The surface covered by the binder on its target, a Bro-N domain-containing protein from unclassified Ferrovum, ran from a group of strands across neighbouring helices and loops. Aromatic and aliphatic side chains lined much of it, interspersed with polar and charged ones.

Target sequence: MSNIIPFNFESHSIRVCLDETDAPWFNAKDVCGVLGYSNARKSVADHVDPEDVTKRDTLTEGGIQPTNHINESGLYALILGSNQPNAKKFKRWVNHDSTRSEGKSKTGRKSGPRT

Starting sequence of the 94-residue helical minibinder: SRPRRRRAYIVVLLAILPFFAEMNEVFERRARGELSDDEALRLARRSARSAVSGAEREGALDDAERVLEKLRSAGDEYVREAADEALEEVRRRR

Predicted structure:
Amino acid sequence: MSNIIPFNFESHSIRVCLDETDAPWFNAKDVCGVLGYSNARKSVADHVDPEDVTKRDTLTEGGIQPTNHINESGLYALILGSNQPNAKKFKRWVNHDSTRSEGKSKTGRKSGPRT
Amino acid sequence: SRPRRRRAYIVVLLAILPFFAEMNEVFERRARGELSDDEALRLARRSARSAVSGAEREGALDDAERVLEKLRSAGDEYVREAADEALEEVRRRR
């Protein structure tokens, strides 16, 4: 099978292998671990198109087993999916460049009958 | 060379993962009242500098910009604001 190359950063290790066109495929469990998904298989099923997922034989503690790997498009899908809970809770991220423009929502009102 | 450019591109893609994970954490802490707006912004900028420094060390700022623009255009308001923080850092280094 293809070489698996671990990439280490910020206490994470992401296994990457290259296909026959030298395109990278990322171990889905490793990616999900960085992004905070608790169930990699469910997350891949929920967010990643089947064509962006493949199984690759991977050495695990239980021996060599087929594990999910995702391509670059799958990586984007997981990133976008991981931010959706925060988007629903997003009240108003302070706009870095316009917090002092007239676009400020804080107007000095304590409560308004104008709803 | 092609192997070096491919490795640099992989590094860019992988630097983006912890950046977005860190931004999610900053947002959650702010929502819980653990961070002021100024503290959250400072941490966001620190995280963006770290991710972009990784890309810069690989000579891959152009790749980082392209990846971030794709995420910016595909994402919701939160993803766009996070991507914009990192994009501003990329532009600062040119």
């Amino acid at each position: 099978m293809s070489n698996i190359i671990p990439f280490n950063f910020e206490s994470h290790s992401i296994r990457v292998c290259l296909d026959e066109t030298d395109a990278p495929w990322f171990n889905a469990k490793d990616v999900c671990g960085v992004l905070g998904y608790s169930n990699a298989r469910k997350s891949v099923a929920d967010h990643v198109d089947p064509e962006d997922v493949t199984k690759r034989d991977t050495l695990t503690e239980g021996g060599i087993q087929p594990t999910n790997h995702i391509n670059e498009s799958g990586l984007y899908a997981l990133i976008l999916g991981s931010n959706q809970p925060n988007a629903k809770k997003f009240k108003r991220w302070v706009n870095h460049d316009s917090t002092r423009s007239e676009g400020k929502s804080k107007t000095g009102r304590k409560s308004g009958p104008r709803t | 060379s092609r192997p070096r450019r491919r490795r640099a591109y992989i590094v860019v893609l992988l630097a983006i993962l912890p950046f977005f994970a860190e931004m999610n954490e900053v947002f959650e802490r702010r929502a819980r009242g653990e961070l002021s707006d100024d503290e959250a912004l400072r941490l966001a900028r620190r995280s963006a500098r770290s991710a972009v420094s990784g890309a810069e060390r690989e000579g891959a700022l152009d790749d980082a910009e392209r990846v971030l623009e794709k995420l910016r255009s595909a994402g919701d308001e939160y993803v766009r604001e996070a991507a914009d923080e990192a994009l501003e850092e990329v532009r600062r280094r040119r």

All structures and changes in binding were computed, and none was tested experimentally. Each variant was built on and compared with the template, the best design up to that point.

The first variant, R2L/L17Q, ranked far worse than the starting design. Binder L17 in helix 1 had lain among target V31, L35, L75 and I79; glutamine kept only L35 and I79, and the binder docked differently, with its new L2 against target I5 and F7. A polar amide probably suited this hydrophobic patch poorly.

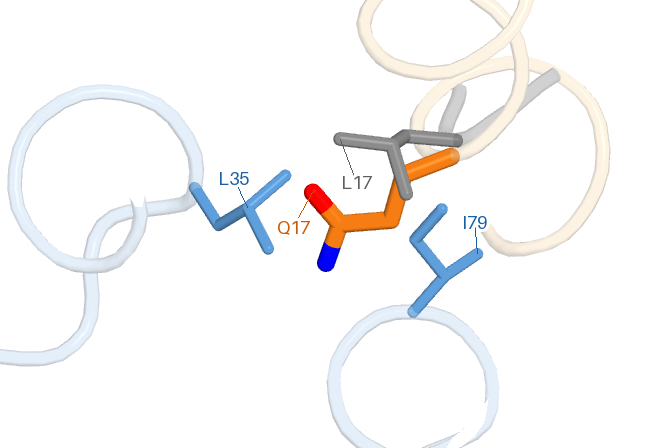
L17Q beside target L35 and I79, with the old binder laid onto the new pose (old side chain gray, new orange, target residues blue). Here and below, any dashes link polar atoms that lie close in one sampled model; the text follows the consensus of the predictions, so the two can differ.

S50R/Y78F raised predicted affinity and became the template. In helix 2, the arginine reached target E10, where serine had lacked a stable partner. In helix 4, phenylalanine preserved the tyrosine's contacts with target N83 and F90. Placing a positive charge beside the glutamate plausibly helped, although removing the hydroxyl may also have contributed.

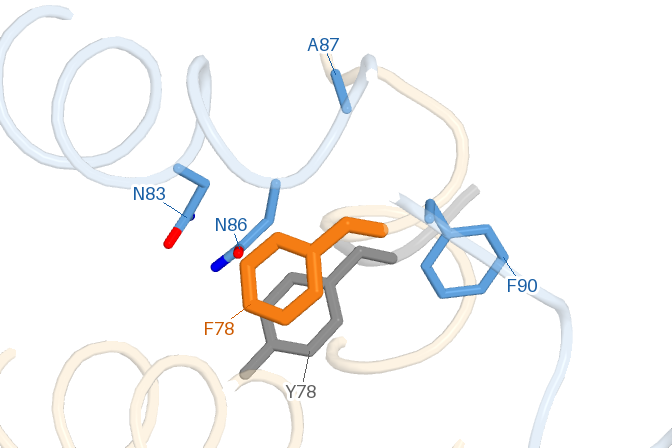
Y78F with target N83, N86, A87 and F90.

R2M/L17F/R50Q was less likely to bind, by the model. Phenylalanine at binder position 17 gained target Y76 but left V31 and L35, suggesting that a rigid ring fitted less well than leucine. Binder Q50, now uncharged, only grazed target E10. New contacts from binder M2 to target F7 and L18 apparently did not compensate.

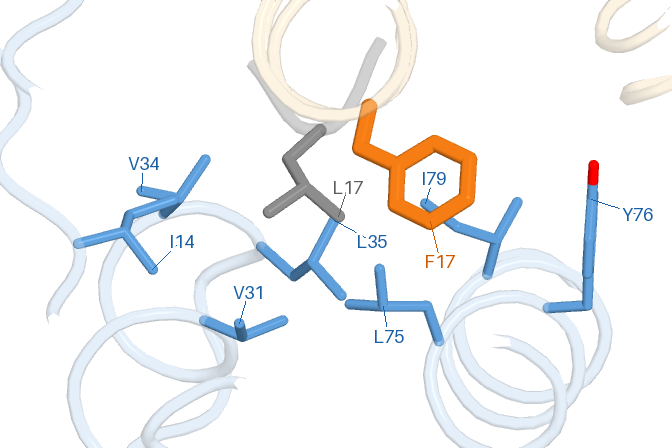
L17F among target V31, L35, L75, Y76 and I79.

With R6N/A21L, predicted affinity fell sharply. Binder R6 in helix 1 had rested against target L18 and formed a salt bridge with D22; asparagine lost both interactions, though it hydrogen-bonded to the D22 backbone. Leucine at binder position 21 met target L35, as alanine had. The lost charge pair, the added bulk or both could have been responsible.

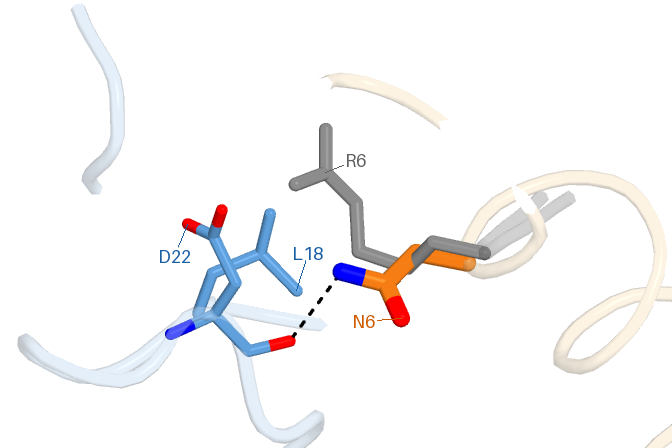
R6N with target L18 and D22.

The variant R30F/V67A ranked worse. Phenylalanine retained the arginine's contact with target W93, whereas alanine in helix 3 scarcely reached target Y76, which valine had covered. Thinner packing on that tyrosine was a plausible cost, but the replacements were not separated.

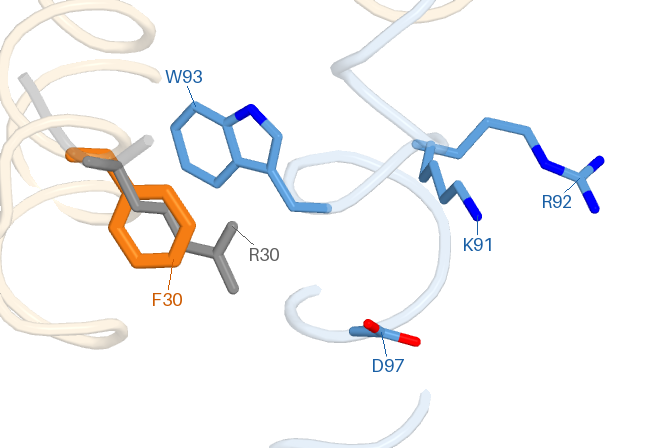
R30F near target K91, R92, W93 and D97.

A21V/R50H/L71M was predicted to diminish binding greatly. Histidine gave up the arginine's contact with target E10, and methionine in helix 3 kept target Y76 and I79 but lost L80. Valine remained on target L35, while nearby binder A15 and P18 lost contacts, hinting that a larger side chain at position 21 disturbed the seating of helix 1.

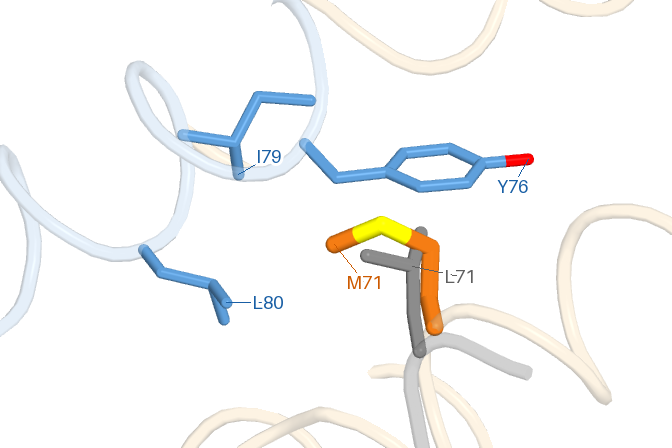
L71M with target Y76, I79 and L80.

L14V/A21G/A31R ranked better and was carried forward as the template. Valine kept target I14 but relinquished F7 and F26, glycine only brushed target V34 and L35, and binder position 31 had no stable partner before or after. These local contacts did not explain the gain. Smaller side chains may have let the binder settle more snugly, since its L17 now reached target I14 and its A74 reached target L80.

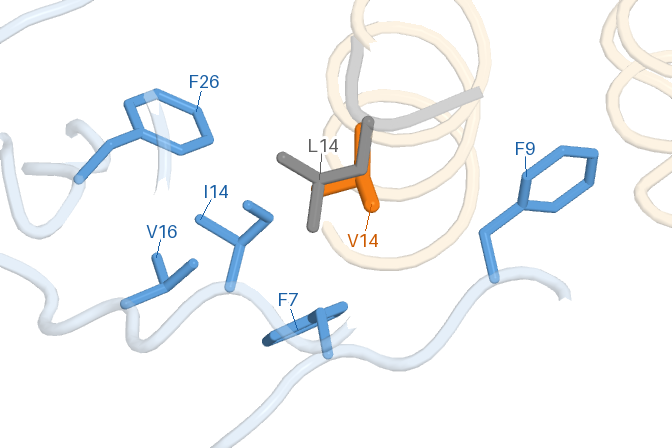
L14V among target F7, F9, I14, V16 and F26.

Predicted affinity dropped steeply with L13A/E88D. Binder L13 in helix 1 had lain against target F26, E72 and L75; alanine touched F7 instead, and the binder shifted, breaking its salt bridge to target D22 and its hydrogen bond to E72. Because binder position 88 made no stable contact, loss of the leucine as a hydrophobic anchor was the likelier cause.

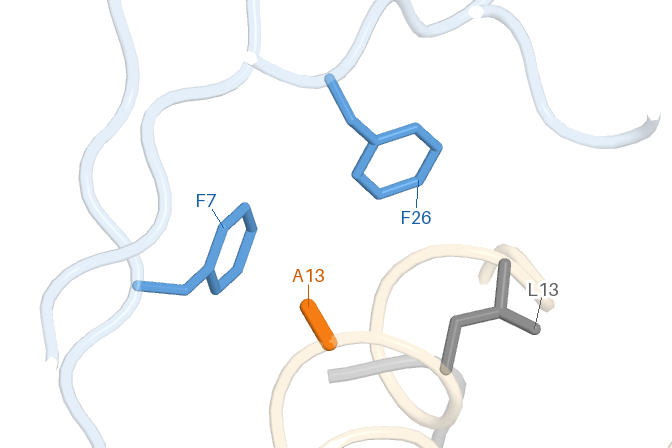
L13A with target F7 and F26, the old binder superimposed on the new pose.

I10K/L41T ranked below the template. Binder I10 had covered target F7, V16 and P24 on the strands, whereas lysine kept only F7 in a shifted pose. A charged group was probably unwelcome on this nonpolar surface. Threonine in helix 2 also lost the leucine's marginal contact with target W93 and V94.

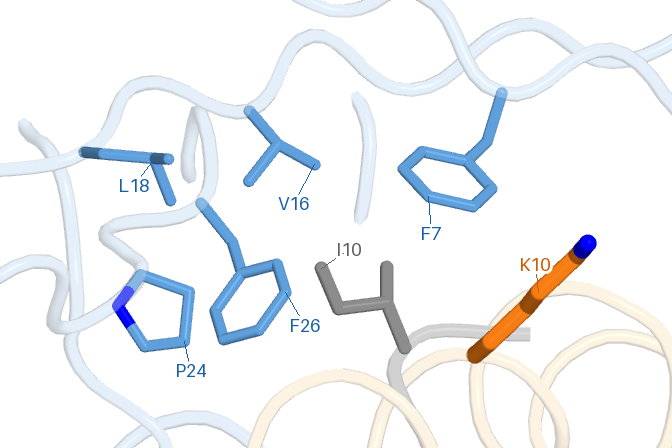
I10K with target F7, V16, L18, P24 and F26.

The model judged R7G/A40E/R45Q less likely to bind. Glycine largely gave up the arginine's contact with target F7, glutamate lost the alanine's contact with W93, and glutamine lost a faint one with S98. The binder also moved. Reduced packing on the aromatic rings may have mattered, as may glycine's tendency to destabilize a helix.

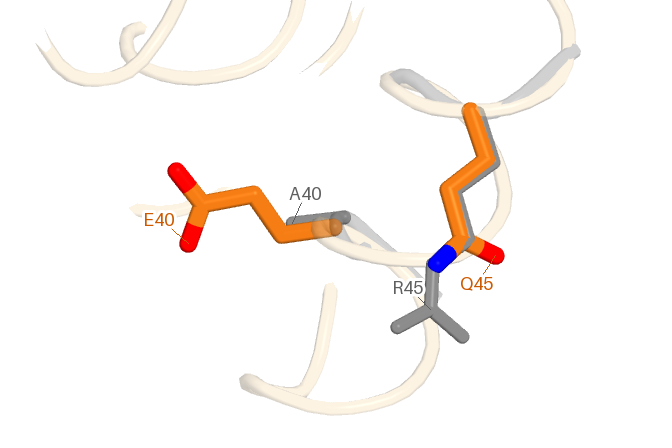
R45Q and A40E, with the old binder overlaid on the new pose.

P18L/M23R/N24V left predicted affinity about level, and the template was retained. Leucine kept the proline's contacts with target H12 and V34 and added F9, while binder positions 23 and 24 engaged the target weakly at most. Contacts with target L18 and I79 were lost elsewhere, perhaps offsetting any benefit.

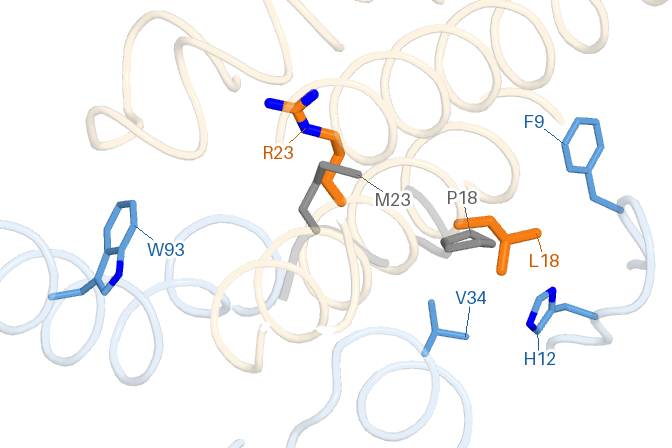
P18L and M23R with target F9, H12, V34 and W93.

A15L/P18S ranked about the same as the template and was not adopted. Leucine lay against target F9, as alanine had, and serine exchanged the proline's contacts with target H12 and V34 for F9. Binder position 18 thus appeared to tolerate quite different side chains.

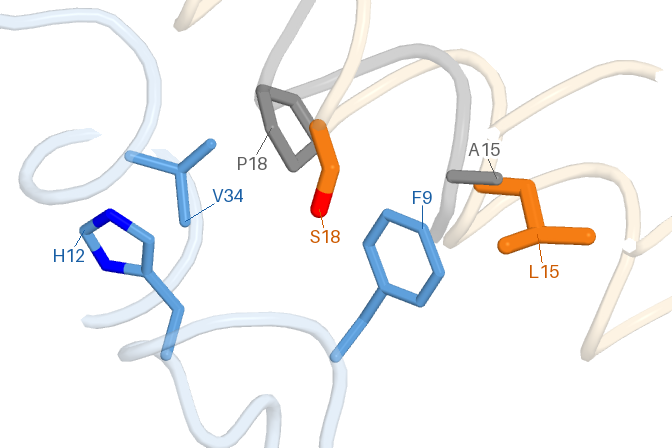
A15L and P18S with target F9, H12 and V34.

For I10W/R30F, the predicted loss of affinity was large. Tryptophan kept target F7, V16 and P24 and added F26, while phenylalanine reached W93. However, the pose shifted, separating binder L13 from target F26 and binder L17 from target I14. The bulky indole may have gained its contacts at its neighbours' expense, although R30F could have shared the cost.

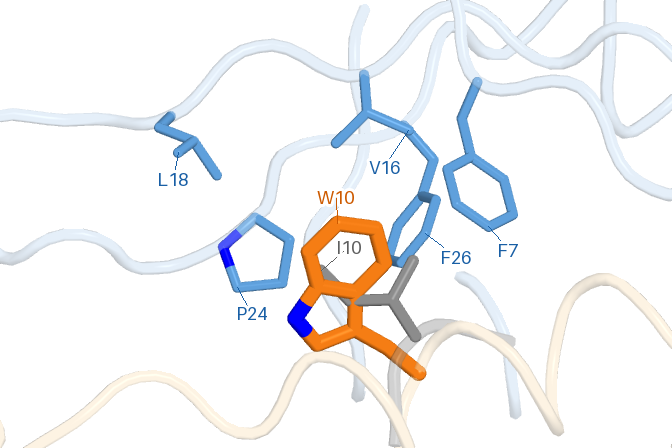
I10W with target F7, V16, L18, P24 and F26.

R6Y/A15E/E22D ranked far worse. Tyrosine still touched target D22 but could form no salt bridge, and it lost target L18. Glutamate put a charge against target F9, where alanine had been, while the shorter aspartate withdrew from the like-charged target E10. Together with the variant containing R6N, this suggested that the arginine mattered, though it was never replaced alone.

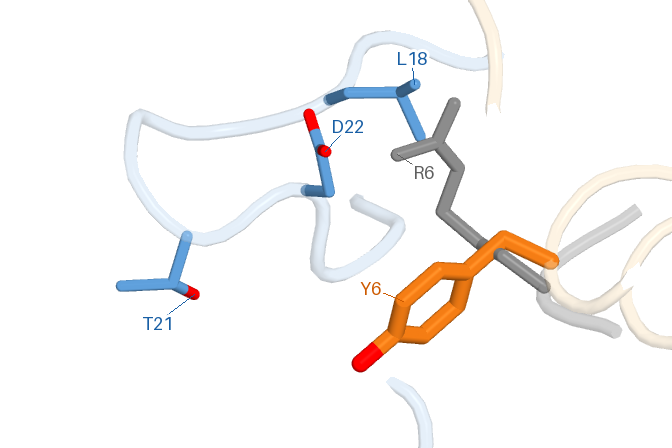
R6Y with target L18, T21 and D22.

Predicted binding was essentially unchanged by L17I/F78M, so the template stood. Despite a shift in pose, isoleucine held all the leucine's partners except target I79, consistent with a preference for a branched aliphatic side chain. Methionine kept target N83 but lost A87 and F90, with no evident net penalty.

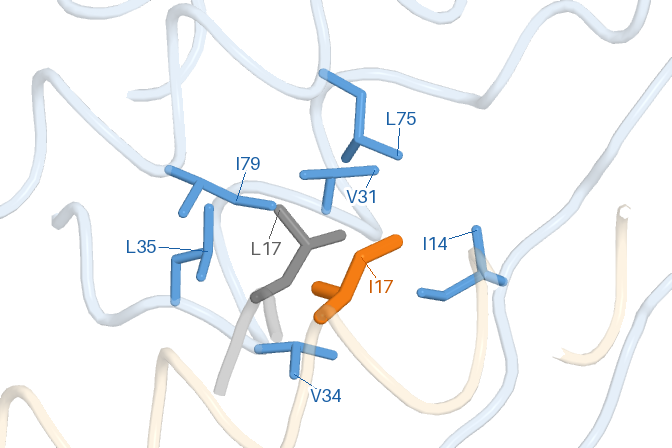
L17I among target I14, V31, V34, L35, L75 and I79.

G21L/F27M/E85M lowered predicted affinity. Leucine pressed against target V34 and L35, which glycine had merely skimmed. Binder M27 kept target F90 but lost the ring's contacts with N86 and K89, and both new methionines reached W93. Binder R50 and A74 also parted from target E10 and L80, respectively. Crowding at position 21 or loss of the aromatic ring could explain the decline.

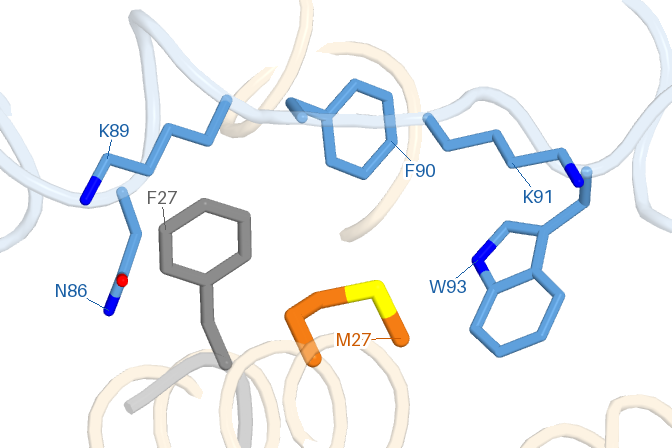
F27M with target N86, K89, F90, K91 and W93.

A40G/R45E/A82M ranked roughly level with the template, which was kept. Glycine retained only a trace of the alanine's contact with target W93, glutamate lost a glancing contact with S98, and binder position 82 remained without a stable partner. These positions seemed peripheral.

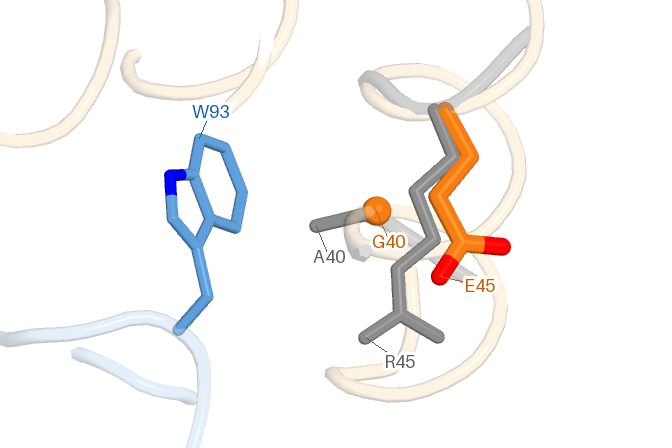
A40G and R45E with target W93, the old binder laid onto the new pose.

The best design overall carried L14V/A21G/A31R/S50R/Y78F. It ranked far better than the starting design, and its interface was predicted with confidence.

Final sequence: SRPRRRRAYIVVLVAILPFFGEMNEVFERRRRGELSDDEALRLARRSARRAVSGAEREGALDDAERVLEKLRSAGDEFVREAADEALEEVRRRR

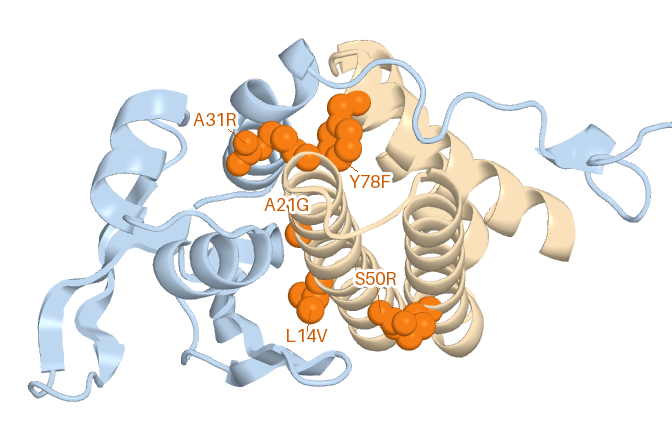
The final complex, with the target pale blue, the binder pale orange and side chains that differ from the start as orange spheres.

The predictions favored an interface carried by binder helix 1, with medium-sized aliphatic side chains at its centre: I10 on target F7, V16 and P24, L13 on target F26 and L75, and leucine or isoleucine at position 17 among target V31, L35 and L75. Around this core, binder R6 and R50 formed salt bridges with target D22 and E10, and binder Y9 hydrogen-bonded to target E72. Binder V67 and L71 covered target Y76, and binder F27 and F78 met target F90. A small residue was preferred at binder position 21, whereas position 18 was permissive.

Since replacements always came in groups, these preferences remained inferences. On that basis, the predictions argued against charge or great bulk at binder position 10, truncation at 13 or 67, a polar or aromatic residue at 17, larger side chains at 21, and removal of either salt-bridging arginine. Extra local contacts were a poor guide when neighbouring residues lost theirs.